Engineer: The target is UDP-4-amino-4,6-dideoxy-N-acetyl-beta-L-altrosamine N-acetyltransferase from Acinetobacter baumannii.

Target sequence: MLDQKNAQLRLLGHDDLEMVLQWRNHDDIRKWMDNSDIITLSDHFAWFERNKNRTDRLFYIFEYQQQPQGYISFVMIPNSTAYEWGFYIKPDAEKGMGQLLGNIALNHAFNKLGLEKGFGQVLSFN

Starting nanobody, numbered sequentially like the target: QVQLQESGGGLVQPGGSLRLSCAASGTSELSFLLGWYRQAPGKERELVASIMGDSLTAYAESVEGRFTISRDNVKNTLYLQMNSLKPEDTAMYYCRDFFEQSWGQGTQVTVSS

Predicted complex (target, then binder):
């Protein structure tokens, strides 16, 4: 049974990039993205280098019991202070993991921000 | 309008500790999404810790287990507790409210033997 107190976040790091790319390029995840093309490893590393120090975006790894399970992004909408946010769970995650992450992210943001606008690229739970 | 002021930096030996503070002034509260950045001379600024809401924290790999971000909503203040400091932590440290468009002056942390 999944327990919210076993969930945690950490910032996306260089050593996460291959793992996240495998998730992102999986058919079950890719088909829900605005850009559903296959991303190459070199493009993914280049993307990280361009984005890691930008102050208008944040990227996290979602962990359950200290094991990576998912990915969260916040990207500032151009000409705004509002953020577009999305998240997805790795393809072979335990049933209910996506709902756990969604509840954590959406409930916290909704209750504290009074969201002006947002959309989630939330992959359905398996 | 929120104005942010960092304090608590200083000179410390390797292995030492410092606690940084970021005070917000005016009538506005610190926002939902806050962080600490650092910038060493000749390097790009980097995010070292973030806090979402009251307690959902995340850290850069280089500081995980050594730094702790926290906030006090009564004092309207963000903190960074830095333990086991290394020379590589030497940098100017800035707090960031992600809904603000400006940076403060920062507070210098210098770790040297």

Analyst: All structures and binding outcomes here are computed, not measured.

Engineer: Characterise the binding outcome of p.Met52Asn with p.Thr57Phe in the binder's CDR2.

Analyst: Predicted binding is greatly impaired, so the starting design stays. Binder Met52 rests against target Tyr60 and Phe74, while Thr57 only grazes target Leu9. The variant has no reliable pose. Polar asparagine may suit that aromatic patch poorly, but either substitution could be responsible.

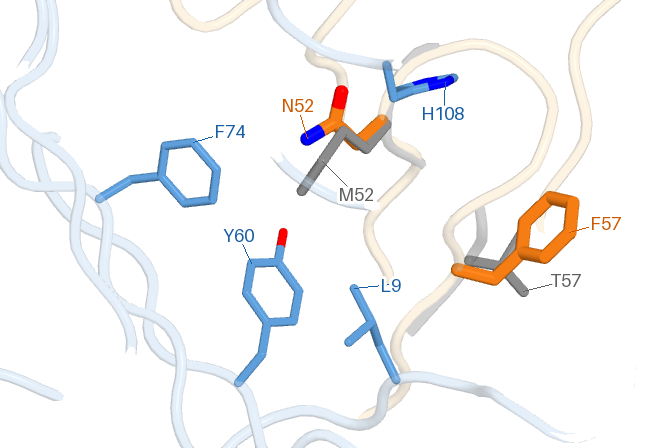
Substitutions p.Met52Asn and p.Thr57Phe overlaid on the earlier pose near target Leu9, Tyr60 and Phe74, with old side chains gray, new ones orange and target residues blue. Here and below, any dashes link polar atoms that lie close in one sampled model; the discussion ignores those that don't recur across predictions.

Engineer: Does p.Phe32Tyr, in CDR1, leave binding unchanged?

Analyst: No, predicted binding goes up, making this the best design so far. Binder Phe32 lies against target His108, Ala109 and Leu113. Tyrosine keeps those contacts, reaches target Lys112, and hydrogen-bonds to His108 and the Ala109 backbone. Its hydroxyl seems to add polar anchoring without sacrificing ring packing. Binder Gln101 also picks up target Met76.

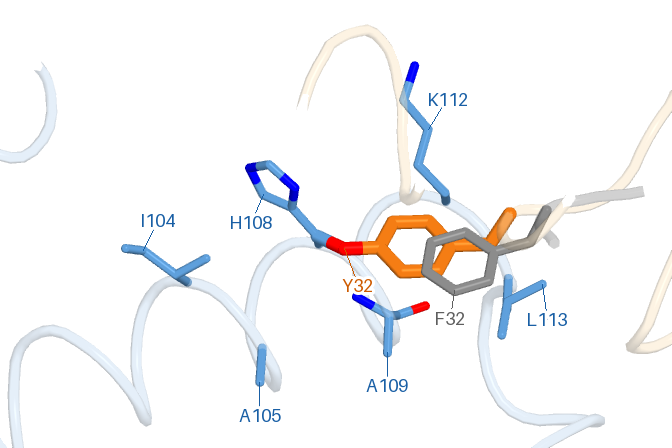
Substitution p.Phe32Tyr beside target His108, Ala109, Lys112 and Leu113.

Engineer: Does p.Leu56Gln, in CDR2, make this binder stickier?

Analyst: No, it is predicted to be far less sticky, and leucine stays. Binder Leu56 nestles against target Leu9, whereas glutamine yields no dependable pose. An amide is probably a poor partner for that greasy side chain.

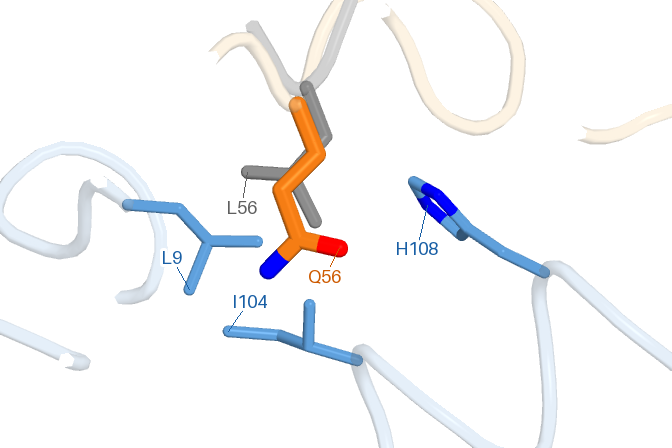
Substitution p.Leu56Gln overlaid on the earlier pose near target Leu9, Ile104 and His108.

Engineer: Does p.Met52Thr improve binding?

Analyst: No, it makes predicted binding much worse and is dropped. The complex cannot be modelled with confidence. Threonine is shorter and more polar than methionine, so it probably covers target Tyr60 and Phe74 poorly.

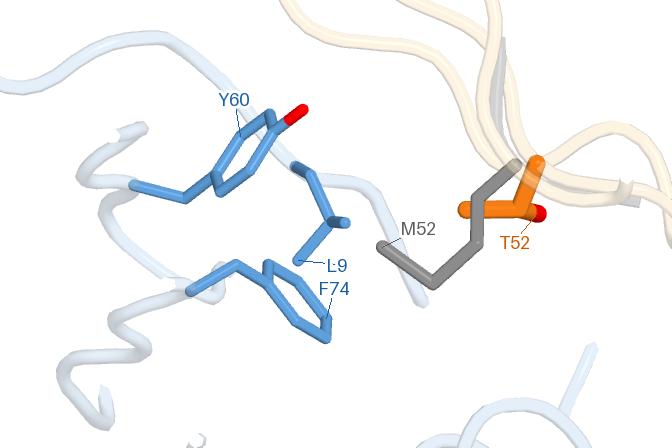
Substitution p.Met52Thr near target Leu9, Tyr60 and Phe74.

Engineer: What consequence does p.Met52His have?

Analyst: Predicted binding becomes much weaker, again with no trustworthy pose, so methionine remains. Histidine offers more bulk than threonine, but its ring is polar. Together, these variants suggest that target Tyr60 and Phe74 prefer a nonpolar neighbour.

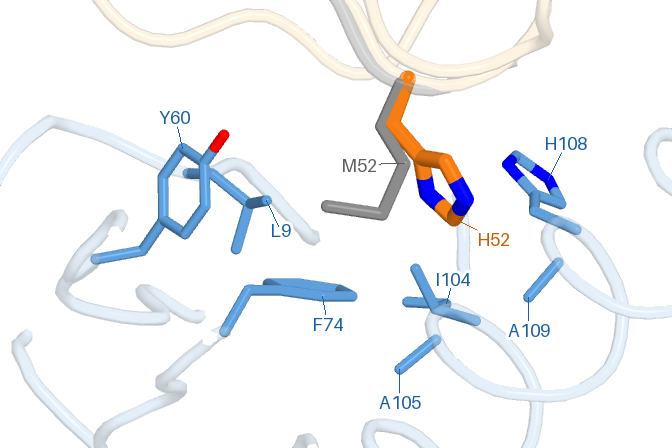
Substitution p.Met52His overlaid on the earlier pose near target Tyr60, Phe74 and His108.

Engineer: Characterise the outcome of p.Phe99Val, in CDR3.

Analyst: Predicted binding improves, and this becomes the best design so far. Binder Phe99 touches target Tyr83 and Leu113, while valine meets target Thr81 instead. Binder Phe98 gains contact with target Thr55, though binder Tyr32 stops packing against target His108. The smaller side chain may let the loop settle better, but the contacts alone don't explain the gain.

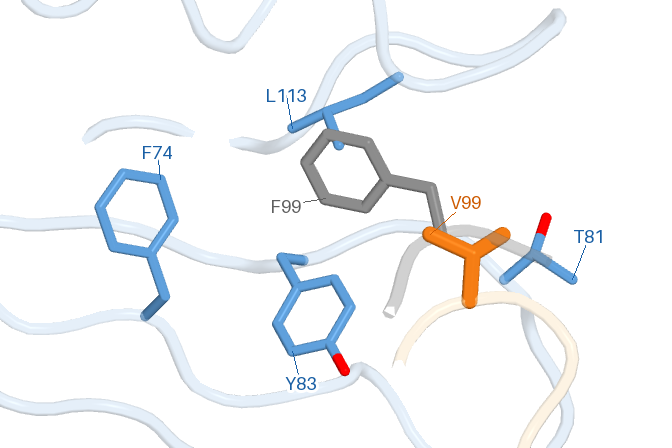
Substitution p.Phe99Val near target Thr81, Tyr83 and Leu113.

Engineer: Do p.Thr57Val and p.Val99Trp leave binding unchanged?

Analyst: No, predicted binding falls sharply, and neither is kept. No convincing pose emerges. Binder Thr57 hardly reaches target Leu9, while Val99 sits against target Thr81. Crowding by tryptophan would fit the earlier benefit of shrinking position 99, though the pairing leaves that uncertain.

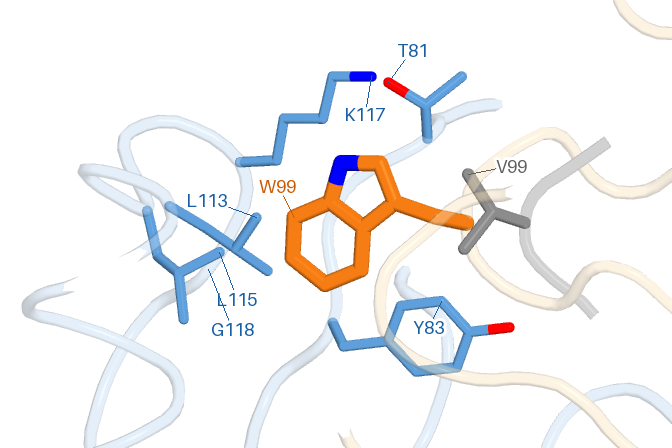
Substitution p.Val99Trp near target Thr81, Tyr83 and Leu113.

Engineer: Do p.Tyr59Leu in CDR2 and p.Arg96Phe in CDR3 make the binder stickier?

Analyst: Yes, much stickier by prediction, and both enter the best design so far. Binder position 59 keeps its backbone hydrogen bond with target Leu11. Binder Arg96 hydrogen-bonds to target Thr55, whereas phenylalanine packs against it. Binder Tyr37, Leu47 and Gln101 gain hydrogen bonds to the target's Arg54 backbone, Asn53 and Thr55 backbone respectively, while binder Glu44 loses its bond to Asn53. This target loop may be seated better, but neither substitution can take sole credit.

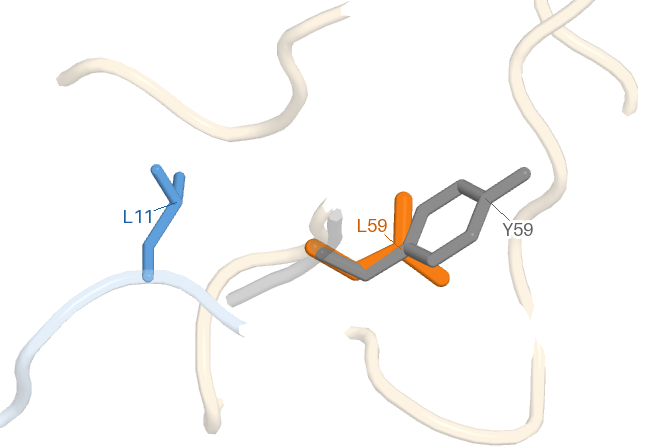
Substitution p.Tyr59Leu beside target Leu11.

Engineer: Do p.Met52Ile and p.Asp54Pro, both in CDR2, improve binding?

Analyst: Yes, predicted binding improves, and the best design so far takes both. Binder Met52 by now touches target Phe74 and Ala109, while isoleucine contacts Tyr60, Phe74 and Phe110. Binder Tyr32 regains packing on target His108 and Ala109 and bonds to the His108 backbone, though binder Leu56 loses target Ile104. Neither residue at binder position 54 makes lasting contact. Isoleucine may fit the aromatic patch better, proline may stiffen the loop, or both.

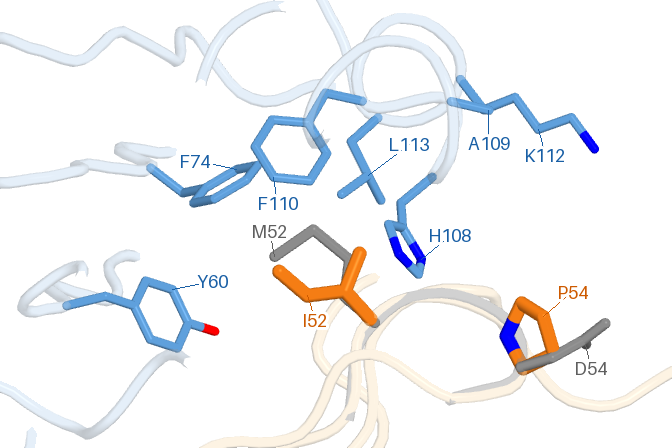
Substitutions p.Met52Ile and p.Asp54Pro with target Tyr60, Phe74 and Phe110.

Engineer: What consequence do p.Thr57Ser and p.Leu59Tyr have?

Analyst: Essentially none is predicted, so the best design so far stands. Serine, like threonine, only brushes target Leu9, and binder position 59 retains its backbone bond with target Leu11. Binder Tyr37 loses its bond to target Arg54. Since tyrosine returns at little apparent cost, Phe96 looks the likelier source of the earlier large gain.

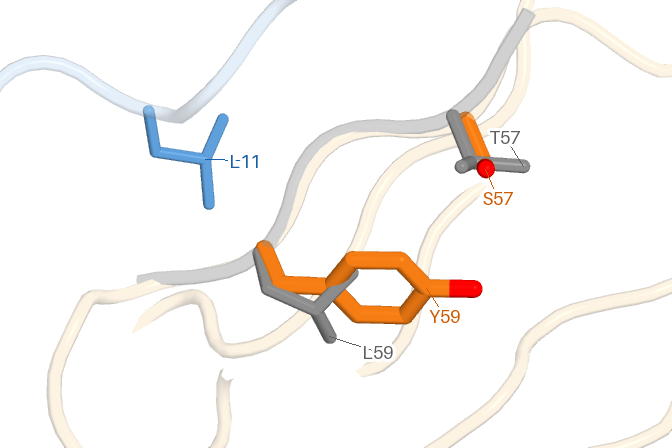
Substitutions p.Thr57Ser and p.Leu59Tyr with target Leu11.

Engineer: Characterise the outcome of p.Ser50Tyr with p.Leu59Phe, both in CDR2.

Analyst: Predicted binding is severely impaired, and both are discarded. Binder Ser50 hydrogen-bonds to target Tyr60 and Leu59 to the target Leu11 backbone, but the variant finds no credible pose. Position 59 has already tolerated a ring, so I suspect tyrosine is too large for position 50.

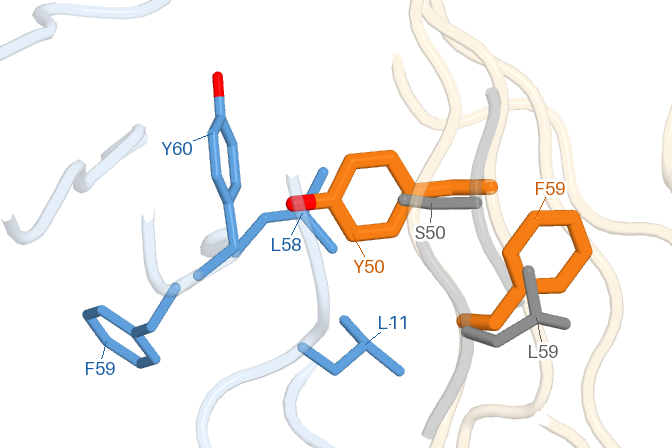
Substitutions p.Ser50Tyr and p.Leu59Phe near target Leu11, Leu58 and Tyr60.

Engineer: Do p.Leu33Met in CDR1 and p.Ile52Pro leave binding unchanged?

Analyst: No, predicted binding drops steeply, so neither stays. Binder Leu33 contacts target Leu58, Tyr83 and Leu113, while methionine keeps Tyr83 and trades the leucines for Phe74. Binder Pro52 retains target Tyr60 but loses Phe74 and Phe110. Binder Tyr32 also lets go of target His108. Both new residues are nonpolar, so shape appears to matter as well as hydrophobicity.

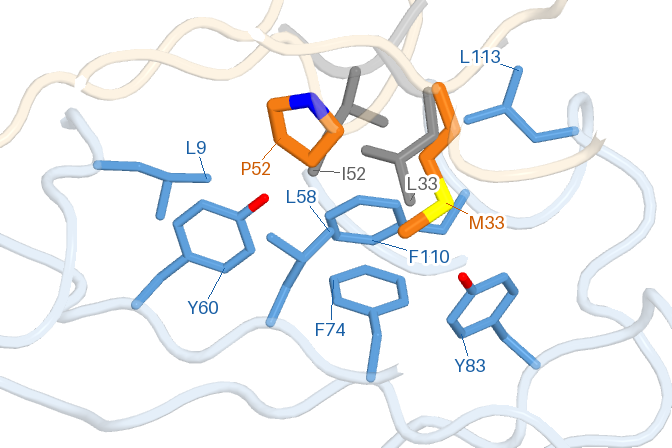
Substitutions p.Leu33Met and p.Ile52Pro among target Leu58, Tyr60, Phe74, Tyr83 and Phe110.

Engineer: Do p.Tyr32Met and p.Leu59Pro make the binder stickier?

Analyst: No, it is modelled as about equally sticky, and they aren't adopted. Binder Met32 keeps only target Leu113, giving up His108, Ala109 and Lys112. Binder Pro59 preserves the backbone bond with target Leu11 and adds packing on Arg10. Binder Glu61 now touches target Asp15, and binder Glu64 nears the like-charged target Glu63. Gains may offset losses, or Tyr32 may matter less than its contacts suggest.

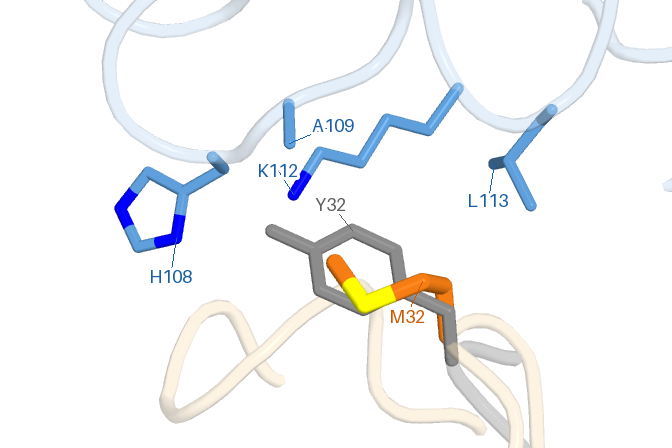
Substitution p.Tyr32Met beside target His108, Ala109, Lys112 and Leu113.

Engineer: Does p.Ser50Tyr with p.Thr57Leu improve binding?

Analyst: No, predicted binding is far worse, with no reliable pose, and the pair is set aside. Binder Thr57 has little contact to lose, whereas Ser50 bonds to target Tyr60. A second large loss involving Tyr50 points toward crowding there, although neither variant isolates it.

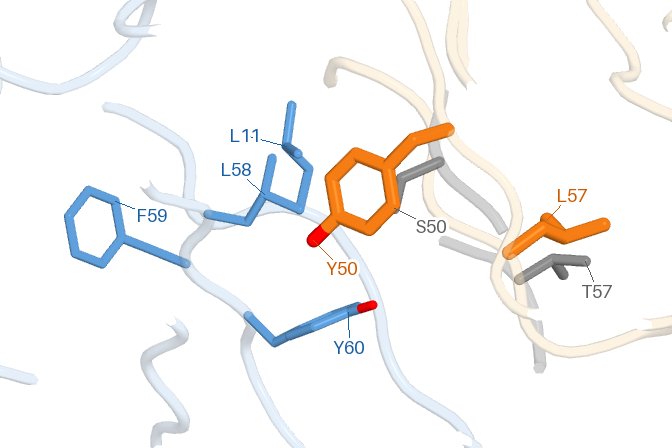
Substitutions p.Ser50Tyr and p.Thr57Leu with target Leu11, Leu58 and Tyr60.

Engineer: What consequence do p.Leu33Ile and p.Phe96Ser have?

Analyst: Predicted binding becomes weaker, so neither is carried forward. Binder Ile33 merely skims target Leu58 and loses Tyr83 and Leu113, perhaps because it branches closer to the backbone. Binder Ser96 lacks phenylalanine's contact with target Thr55. The bonds from binder Tyr37 and Leu47 to target Arg54 and Asn53 also disappear. Thinner packing at either site could explain the decline.

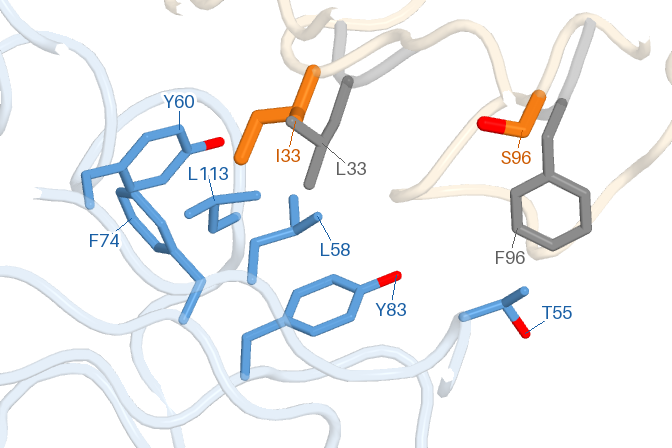
Substitutions p.Leu33Ile and p.Phe96Ser with target Thr55, Leu58, Tyr83 and Leu113.

Engineer: Characterise the outcome of p.Phe98Val with p.Gln101Trp, both in CDR3.

Analyst: Predicted binding is heavily impaired, and both are dropped. Binder Phe98 covers target Thr55 and Leu58, with a backbone bond to Tyr83. Binder Gln101 hydrogen-bonds to target Thr55 and touches Met76. The variant has no dependable pose. Valine offers less surface and tryptophan cannot reproduce an amide's bonding, so either could be costly.

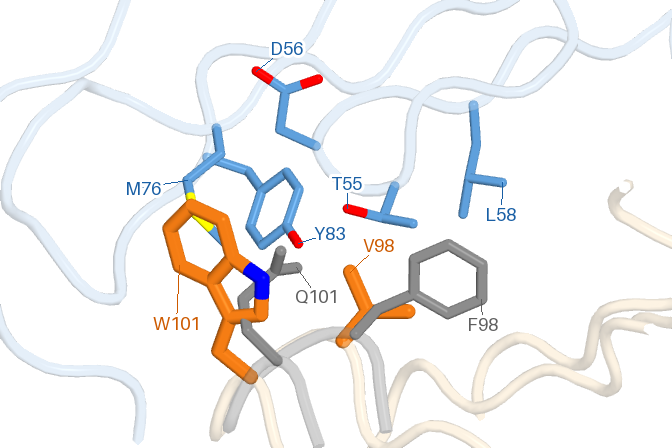
Substitutions p.Phe98Val and p.Gln101Trp near target Thr55, Leu58, Met76 and Tyr83.

Engineer: Do p.Ala58Trp in CDR2 and p.Phe98Leu leave binding unchanged?

Analyst: No, predicted binding falls a long way, without a convincing pose, and neither is kept. Binder Ala58 is tucked among target Leu9, Arg10, Leu11 and Tyr60, probably leaving no room for tryptophan. Losing the binder's Phe98 ring from target Thr55 and Leu58 may contribute too.

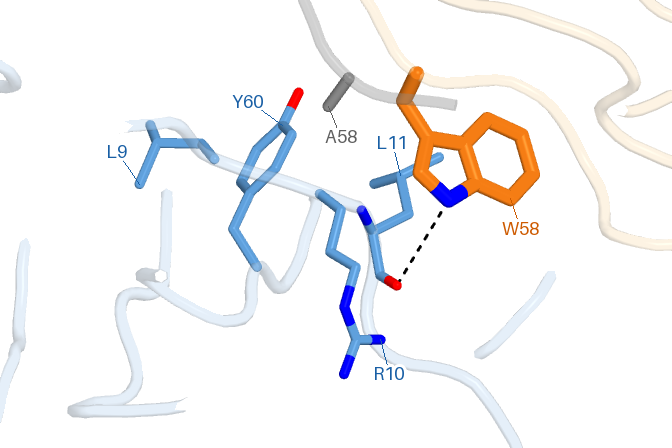
Substitution p.Ala58Trp among target Leu9, Arg10, Leu11 and Tyr60.

Engineer: Do p.Ile52Phe and p.Leu56Phe make the binder stickier?

Analyst: No, less sticky by prediction, so the best design so far holds. Binder Phe52 keeps target Phe74 but exchanges Tyr60 and Phe110 for His108, Ala109 and Leu113. Binder Phe56 keeps target Leu9 but swaps His108 and Phe110 for Ile104. Binder Tyr32 loses target His108 and Ala109, suggesting that the added bulk displaces it from the helix.

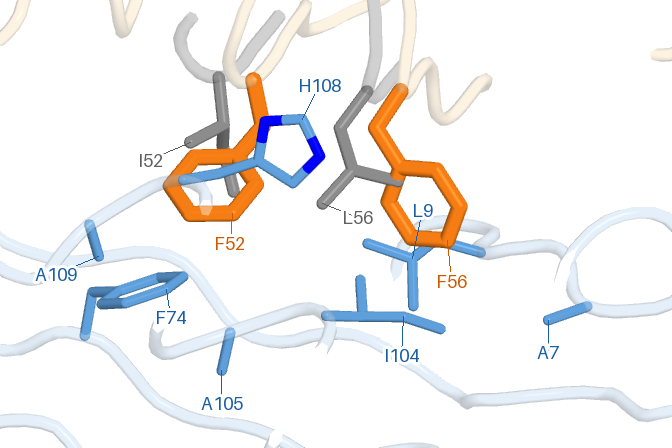
Substitutions p.Ile52Phe and p.Leu56Phe near target Leu9, Phe74, Ile104 and His108.

Engineer: Which design comes out best overall?

Analyst: The one carrying p.Phe32Tyr, p.Met52Ile, p.Asp54Pro, p.Tyr59Leu, p.Arg96Phe and p.Phe99Val. It is predicted to bind far better than the start, with a confidently modelled interface.

Final sequence: QVQLQESGGGLVQPGGSLRLSCAASGTSELSYLLGWYRQAPGKERELVASIIGPSLTALAESVEGRFTISRDNVKNTLYLQMNSLKPEDTAMYYCFDFVEQSWGQGTQVTVSS

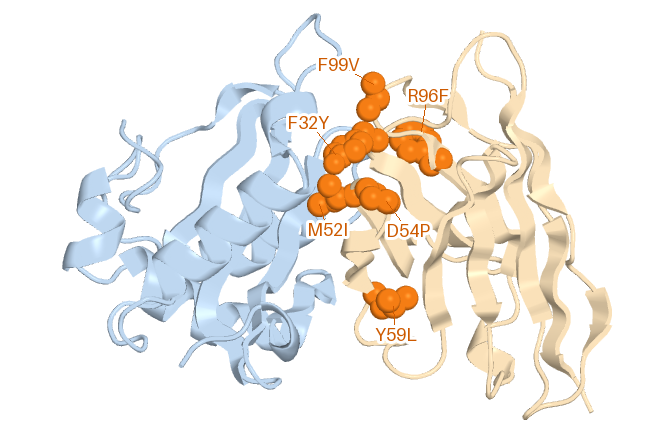
The final complex, with the target pale blue, the binder pale orange and side chains that differ from the start as orange spheres.

Engineer: What does this target want from a binder?

Analyst: The predictions favor well-fitted nonpolar side chains on its hydrophobic surface: binder Ile52 against target Tyr60, Phe74 and Phe110, binder Leu56 against target Leu9, and binder Leu33 against target Leu58, Tyr83 and Leu113. At the target's His108 helix, tyrosine does better than phenylalanine in binder position 32, though methionine is tolerated alongside Pro59.

Around target Thr55, they favor the binder's Phe96 and Phe98 rings and hydrogen-bonding Gln101, with framework Tyr37 and Leu47 holding target Arg54 and Asn53. Binder Ser50, Ala58 and Val99 seem best kept small, while position 59 binds through its backbone and accepts varied side chains.

The clearest thing to avoid is a polar residue at binder position 52 or 56. The predictions also disfavor bulky rings at 50, 58 and 99, or at 52 and 56 together, and smaller residues at 96 and 98, though that evidence comes mostly from paired substitutions.